Nanobody design review: Mesorhizobium Rap1a immunity protein domain-containing protein

The target is a Rap1a immunity protein domain-containing protein from Mesorhizobium, or possibly one domain of it.

Target sequence: MQSVGTAIALVIVSVGTAGADGKSSREAYDTCLTDGMVKFKDLCEPADQIAEAVVIGCNPQLYSLLTFLEHLKVSDLVKLAAQARHTKADQIMSLLLEYRLQHPCQ

Starting nanobody, numbered sequentially along the chain: QVQLVETGGGLVQAGGSLRLSCATSGFISSNDEVGWYRQAPGKERELVASIFFDDITLYADSVKGRFTISRDNAKNTISLEMNSLKPDDTAVYYCNIFDLDTGRRSNWGQGTQVTVSS

The predicted pose of the binder on its target:
């Protein structure tokens, strides 16, 4: 999937309502994660630390997306956010390690 | 308009297992939140397990480690594997889909009764 070069020129002025619907909010979250990973891909810090920094940096987009799940209790939304960050951090870490096979840190 | 049919319920002894299935008439989008809920007599319907995008899952604390939710988008089905069942799990179980793109929740079906005897 990751269309790194296309994720950009999205001008969203409203915080907490990023996008008019759940689809655009999901795309904004995915874009934030991709942009973060690309931004840091050549750093030689531990891959898990880069992955965590990327997912934390996208918390605003994650929380905006979660506001569409009005049927869930706040406690469930907190758990879902934590699970989402964990899942995405694992995915990003795997991609960074694959990237380092072709671009070894020196 | 999505139709949901829950199956797989029944009477089982404590410690036993059941597998619930939910057949849907429409496609399940990767953006949809899908879930299993349950309602015991005199209680409110409660979330049991749900799957969000990228297979991010959420379980009620009372069922963690015992229940597993899954979906098969090719077959338009949502499943709940229930192990180590307890009398407190006795309830009518419902599946439901929330369409993230439209903000619409599917209608509730008839559900499937799960009864766990001690």
């Amino acid at each position: 999937m990751q269309s790194v070069g296309t994720a950009i020129a999205l001008v969203i002025v409203s915080v907490g309502t990023a996008g008019a619907d759940g689809k655009s909010s999901r795309e904004a979250y995915d874009t934030c994660l991709t942009d973060g990973m690309v931004k840091f891909k050549d750093l030689c810090e531990p891959a898990d630390q880069i992955a965590e920094a990327v997912v934390i940096g996208c918390n605003p987009q994650l929380y905006s997306l979660l506001t569409f799940l009005e049927h869930l209790k706040v406690s469930d939304l907190v758990k879902l956010a934590a699970q989402a960050r964990h899942t995405k951090a694992d995915q990003i870490m795997s991609l960074l390690l694959e990237y380092r096979l072709q671009h070894p840190c020196q | 308009q999505v139709q949901l049919v829950e199956t797989g319920g029944g009477l089982v002894q404590a410690g036993g297992s059941l597998r619930l299935s939910c057949a849907t008439s429409g496609f399940i989008s990767s953006n949809d939140e899908v879930g299993w809920y349950r309602q015991a007599p005199g209680k409110e319907r409660e979330l049991v397990a749900s799957i969000f995008f990228d297979d991010i899952t959420l379980y009620a604390d009372s069922v963690k480690g015992r229940f597993t939710i899954s979906r098969d988008n090719a077959k338009n089905t949502i499943s709940l594997e229930m192990n180590s069942l307890k009398p407190d799990d006795t309830a009518v179980y419902y599946c439901n889909i929330f369409d993230l793109d439209t903000g619409r929740r599917s209608n509730w079906g008839q559900g499937t009764q799960v009864t766990v005897s001690s």

All structures and binding effects here are predictions from computer-modelled interfaces, not measurements.

The first mutant is F52M, in CDR2. In terms of predicted binding, it is neither a gain nor a loss relative to the starting design, which remains the template, meaning the best design so far. Binder Phe52 rests against target Leu69 and Leu80, while methionine keeps Leu80 and trades Leu69 for Leu66. A flexible hydrophobic chain appears to serve this leucine patch about as well as a ring.

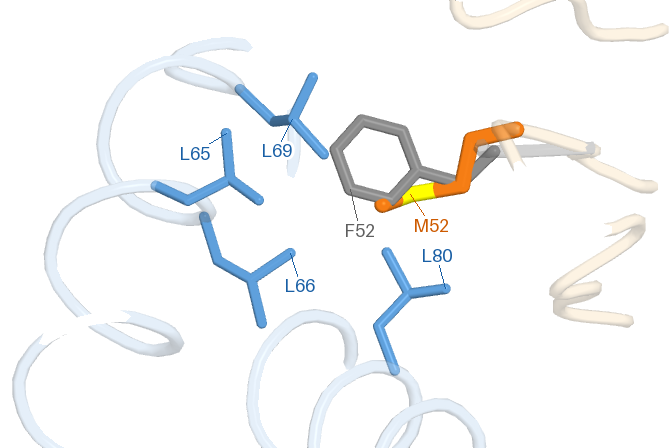
F52M with target Leu65, Leu66, Leu69 and Leu80, showing the old side chain in gray, the new in orange and target residues in blue. The close-ups each come from a single predicted structure, whose polar contacts are dashed; the discussion ignores those that don't recur across predictions.

With T57S+L58I+L100V, the binder is predicted to hold the target less firmly. In the template's CDR2, Thr57 grazes target Gln83 and Leu58 lies against target Asp76 and Lys79; in CDR3, Leu100 meets target Gly22 and Leu65. The mutant cannot be placed reliably. Beta-branched residues may fit poorly where the leucines sit, but no single swap can be blamed.

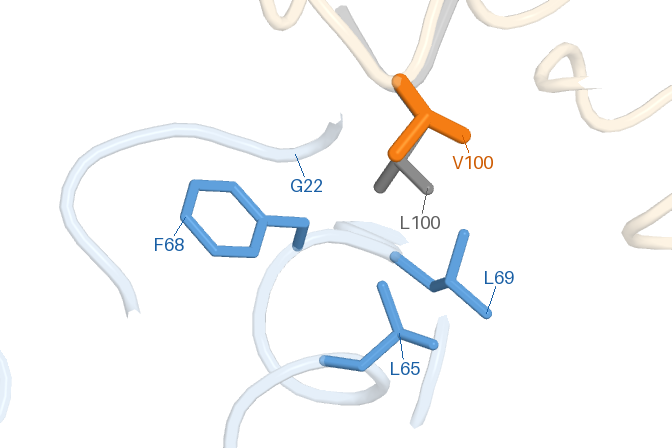
L100V with target Gly22, Leu65, Phe68 and Leu69.

Under D101W, in CDR3, the interface is expected to become weaker. Binder Asp101 sits against target Lys23, and tryptophan reaches Gly22 as well. However, the binder shifts and its Arg105 loses a hydrogen bond to target His71, suggesting that the bulky ring fits only at a cost elsewhere.

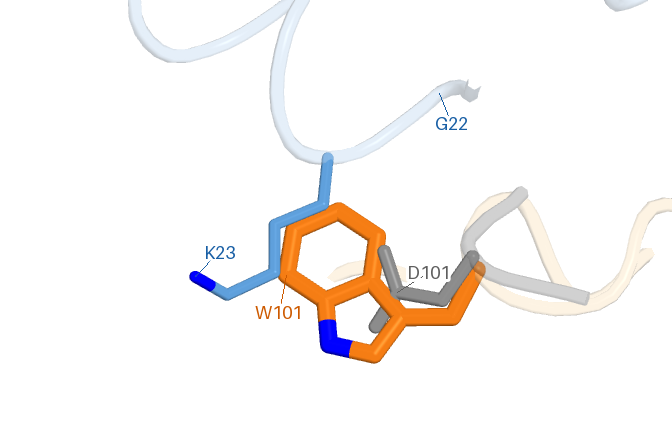
D101W beside target Gly22 and Lys23.

If we introduce S30D+T57I+L100M, the prediction is steady binding, so the template stays. Binder position 30, in CDR1, loses its faint contact with target Arg26, and position 57 still only grazes target Gln83. Met100 forms a backbone-to-backbone hydrogen bond with target Gly22 and lies against Leu65 and Leu69. Either these contacts add little or the swaps offset one another.

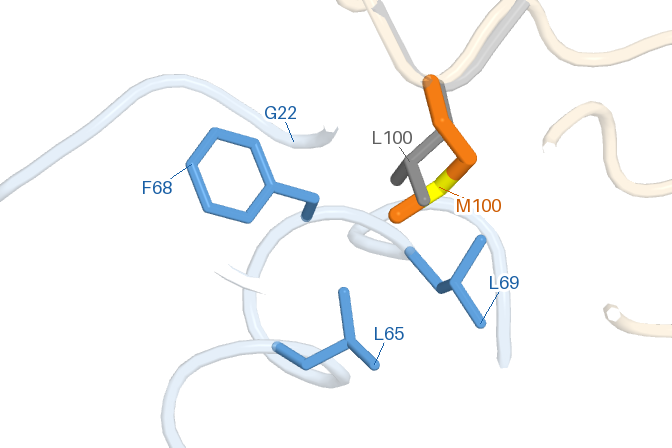
L100M with target Gly22, Leu65, Phe68 and Leu69.

Under N31S+F52R+D101T, predicted binding is far worse. The swaps replace binder Asn31, which hydrogen-bonds to target Arg26, along with Phe52 on the leucine patch and Asp101 beside target Lys23. No dependable model of the complex emerges. A charged arginine among leucines is a plausible cause, though it is not tested alone.

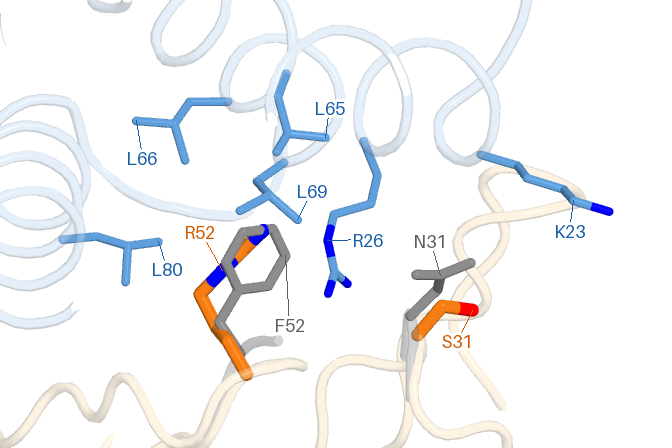
F52R and N31S laid onto the template's pose, with target Lys23, Arg26, Leu65, Leu66, Leu69 and Leu80.

In terms of computed binding, N31Q+D101H+R105H is level with the template and is not kept. Binder Gln31 only brushes target Arg26, and His105 stays against target His71 without the former hydrogen bond. His101 gains a hydrogen bond to target Asp21, while Phe53 leaves target Tyr29. The original bonds from positions 31 and 105 seem dispensable, or at least replaceable.

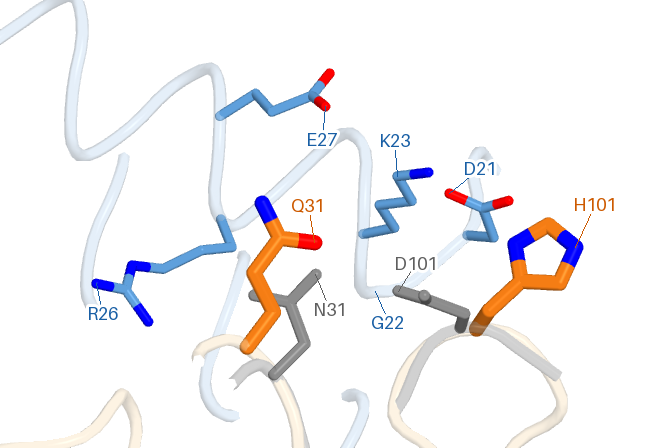
D101H and N31Q with target Asp21, Gly22, Lys23, Arg26 and Glu27.

With F53Q, in CDR2, the binder is predicted to hold the target about as firmly, and the template is unchanged. Binder Phe53 covers target Arg26, Tyr29 and Leu65, whereas glutamine keeps only Arg26. Binder Asp54 loses its salt bridges to target Arg26 and Lys88, but also escapes the like charge of target Asp30. Binder Asp55 picks up target Lys88 and Gln91, a rearrangement that may compensate for the losses.

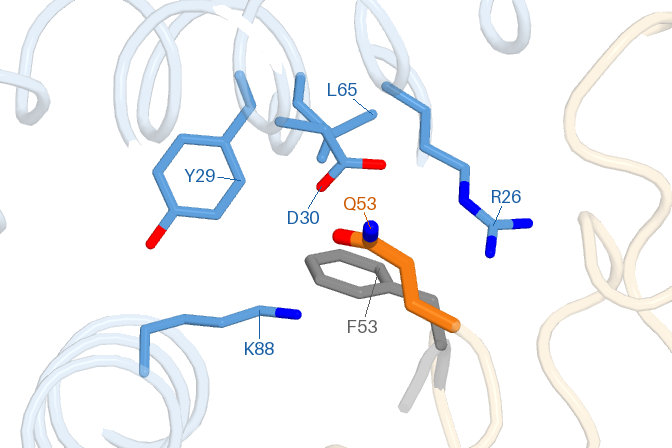
F53Q among target Arg26, Tyr29, Asp30, Leu65 and Lys88.

Under F98I, in CDR3, the modelled interface becomes weaker. Binder Phe98 spans target Phe68, Leu69 and His71, where a helix gives way to a loop. Isoleucine retains only His71, so hydrophobicity alone seems insufficient without the reach of a ring.

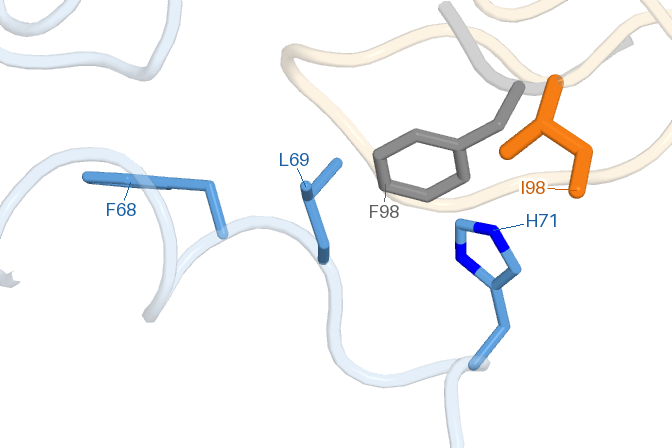
F98I with target Phe68, Leu69 and His71.

If we introduce S30M, we can expect looser binding. Binder Ser30 makes only a glancing contact with target Arg26, and the mutant's position on the target is uncertain. The contacts do not explain this loss.

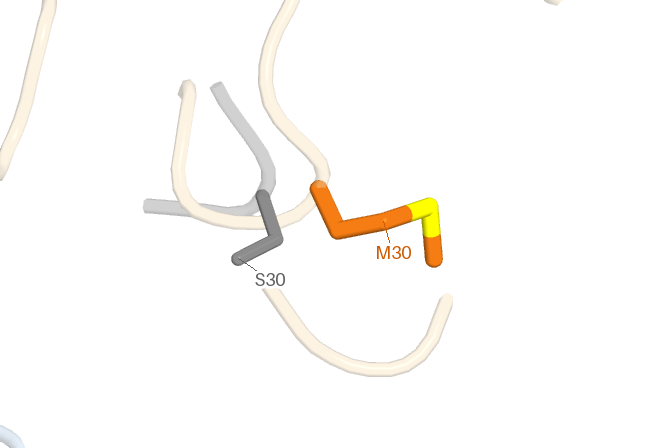
S30M, with no target residue close enough to draw.

Under L100R, computed binding is worse. Binder Leu100 sits against Gly22 and Leu65 on the target's helices, and the arginine mutant has no reliable placement. A long, positive side chain probably suits neither this nonpolar spot nor the nearby target Lys23 and Arg26.

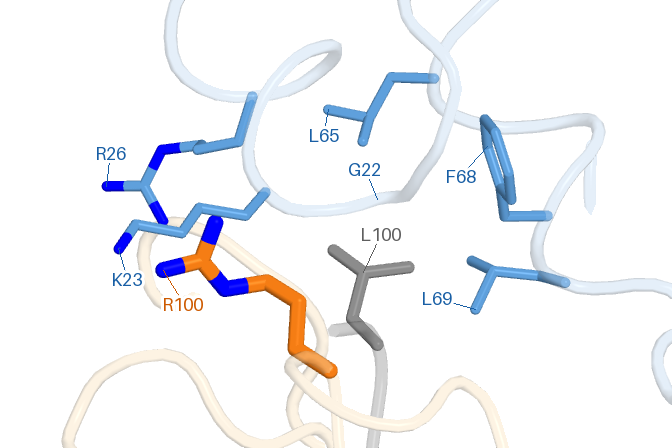
L100R laid onto the template's pose, with target Gly22, Lys23, Arg26, Leu65, Phe68 and Leu69.

In terms of predicted binding, F52S+I56R+D101G is a large step backward. In the template, Phe52 covers the leucine patch, Ile56 lies along a target helix at Gln83, Ala84 and Thr87, and Asp101 meets target Lys23. The new contacts cannot be modelled with confidence. Stripping hydrophobic side chains from CDR2 is a likely cause, although the swaps cannot be separated.

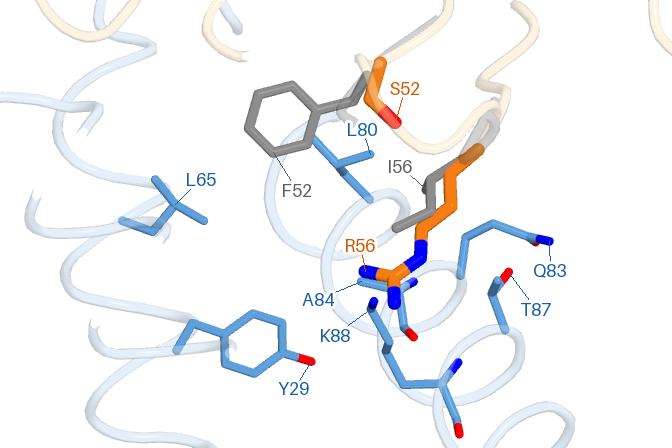
I56R and F52S laid onto the template's pose, with target residues including Leu80, Gln83, Ala84, Thr87 and Lys88.

With S30D alone, the binder is predicted to hold the target more firmly, and this mutant becomes the template. Serine's light touch on target Arg26 goes, and the aspartate finds no lasting partner. Elsewhere, binder Phe52 gains target Leu66, and binder Asp54 is no longer close to target Asp30. The benefit may therefore be indirect, through better seating of CDR2.

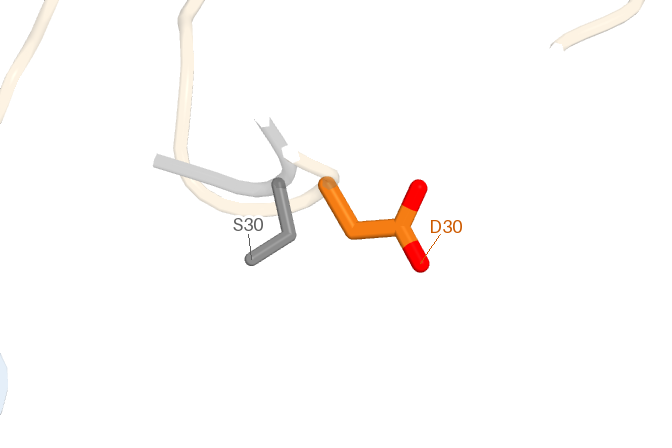
S30D, with no target residue near enough to show.

Under F52I, the interface is expected to weaken. Binder Phe52 now touches target Leu66, Leu69 and Leu80, but isoleucine reaches only Leu80. Binder Phe53 and Ile56 lose target Tyr29 and Thr87, respectively, and target Lys88 switches from binder Asp54 to Asp55. A new backbone hydrogen bond between binder Asp30 and target Arg26 does not make up the difference. Since methionine is tolerated at 52, reach seems to matter more than aromaticity.

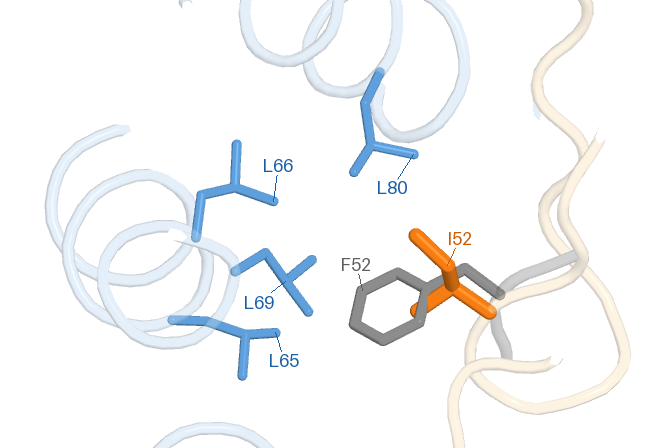
F52I with target Leu65, Leu66, Leu69 and Leu80.

If we introduce E33Q, in CDR1, the prediction is tighter binding, and the swap joins S30D in the template. Glutamate and glutamine both hydrogen-bond to target His71. Binder Leu47 gains contact with target Asp76, although binder Asp54 is again near target Asp30. A neutral amide may keep the bond while being easier to bury than a charge.

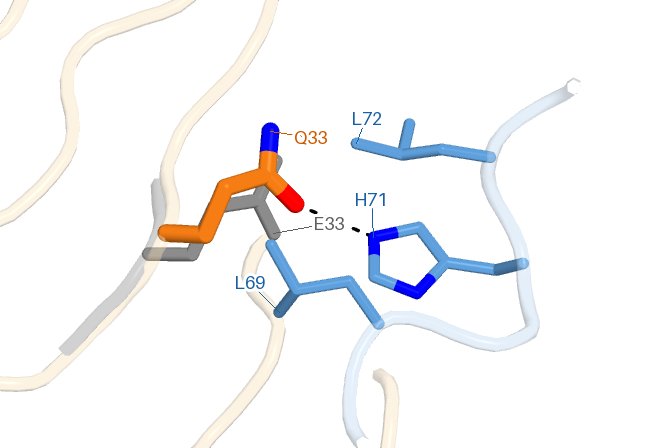
E33Q beside target Leu69, His71 and Leu72.

Under L100M alone, predicted binding is worse. Methionine keeps leucine's contacts with target Gly22 and Leu65, adds Phe68 and Leu69, and makes a backbone hydrogen bond to Gly22. These richer contacts do not account for the result. It does suggest that L100M may mask the benefit of S30D in S30D+T57I+L100M.

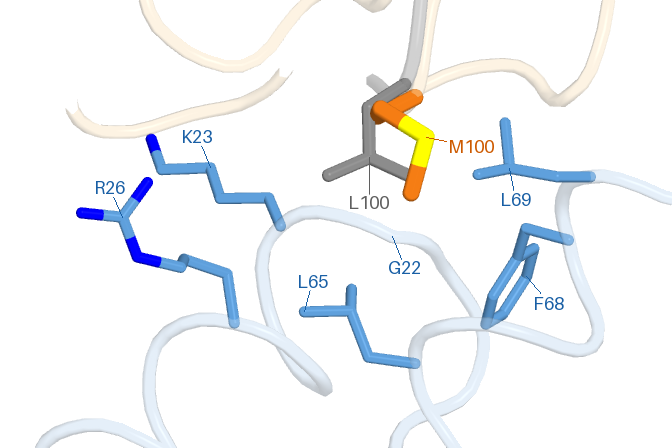
L100M with target Gly22, Lys23, Arg26, Leu65, Phe68 and Leu69.

In terms of computed binding, S29F is a step backward from the template. Neither serine nor phenylalanine at this CDR1 position touches the target consistently, so the contacts offer no explanation. An effect on loop shape is possible.

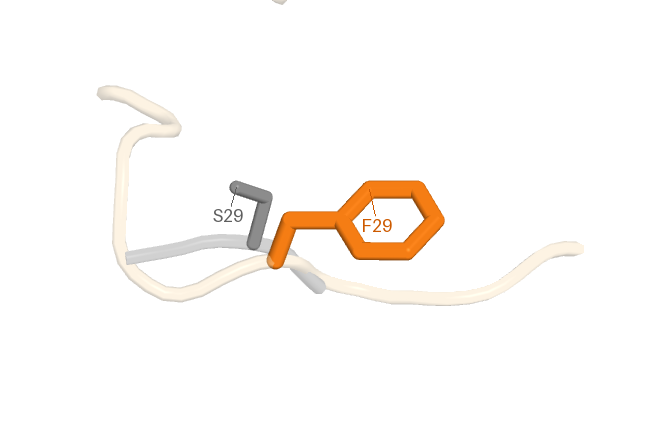
S29F, with no target residue within drawing distance.

With D54G+N96H+F98Y, the binder is predicted to hold the target far more firmly, and all three swaps enter the template. Binder Tyr98 keeps the ring against target Leu69 and His71 and hydrogen-bonds to the backbone of Phe68. His96 just brushes target His71, where asparagine has no stable contact. Gly54 gives up the salt bridges to target Arg26 and Lys88, but also removes the charge near target Asp30.

Around these swaps, binder Asp55 takes over target Lys88, Phe53 gains a backbone hydrogen bond to target Arg26, and Phe52 reaches target Leu72. Binder Leu47, Phe53 and Leu100 lose target Asp76, Tyr29 and Leu65, respectively. The tyrosine hydroxyl and a more pliable, less acidic CDR2 may both help, but the gain belongs to the combination.

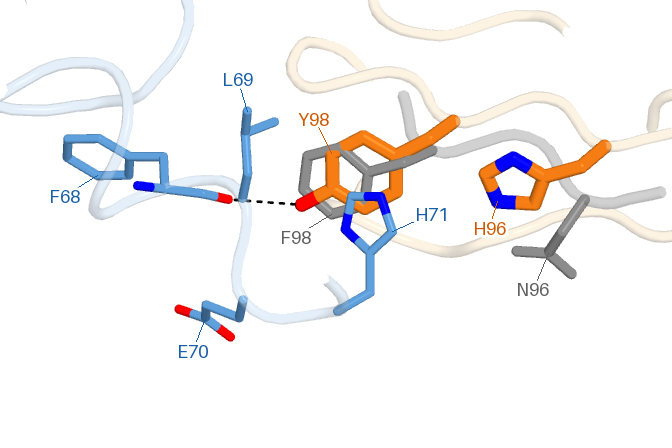
F98Y and N96H with target Phe68, Leu69, Glu70 and His71.

Under Y98T, the modelled interface becomes weaker. Threonine loses the hydrogen bond to the backbone of target Phe68 and only skims that residue, Leu69 and His71. Binder Tyr37 picks up target His71 and Leu72, and binder His96 settles against His71, without restoring the loss. As with isoleucine, a short branched side chain appears unable to replace the ring.

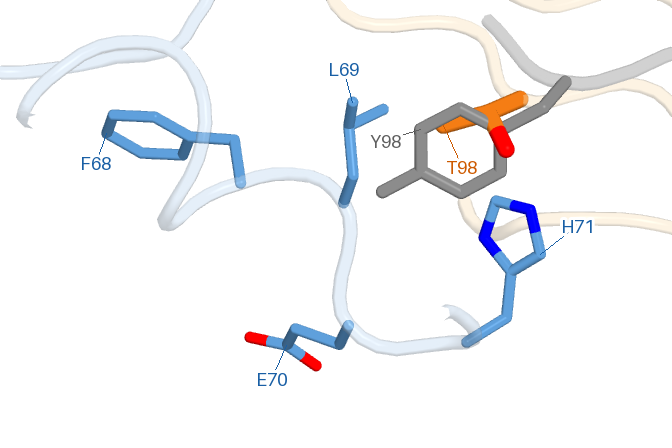
Y98T with target Phe68, Leu69, Glu70 and His71.

The best design overall carries S30D+E33Q+D54G+N96H+F98Y. It is predicted to bind far better than the starting nanobody, and its interface is modelled with confidence.

Final sequence: QVQLVETGGGLVQAGGSLRLSCATSGFISDNDQVGWYRQAPGKERELVASIFFGDITLYADSVKGRFTISRDNAKNTISLEMNSLKPDDTAVYYCHIYDLDTGRRSNWGQGTQVTVSS

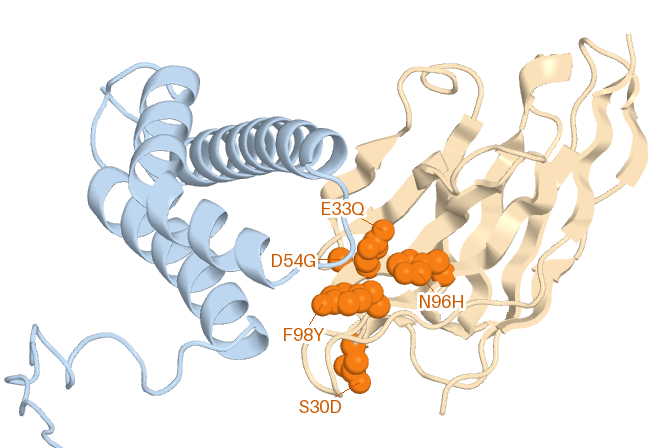
The whole final complex, with the target in pale blue, the binder in pale orange and side chains that differ from the start as orange spheres.

For this target, the predictions favor a hydrophobic center built on binder positions 52 and 98. Position 52 needs a nonpolar side chain with reach: phenylalanine covers target Leu69, Leu72 and Leu80, and methionine is tolerated in the starting design. Position 98 favors an aromatic ring against target Leu69 and His71, with tyrosine also bonding to the backbone of Phe68. Leucine is the best-supported choice at 100, facing target Gly22, Phe68 and Leu69 in the final model. Binder Ile56 and Leu58 extend the packing along the target helix from Lys79 to Lys88, though neither is tested alone.

Around that center, the predictions favor a neutral Gln33 bonded to target His71, an aspartate at binder position 30, and Gly54 and His96 in company with Tyr98. The final model also pairs binder Asp32, Asp55, Asp61 and Arg104 with target Arg26, Lys88, Lys79 and Glu70, respectively, although no swap probes those binder residues. Position 53 tolerates glutamine in the starting design.

The predictions argue against short branched residues at binder positions 52 and 98, arginine or methionine at 100, tryptophan at 101, and large hydrophobic residues at 29 and 30. Polar or charged residues at 52 are also best avoided, since both combinations with the largest predicted losses contain one.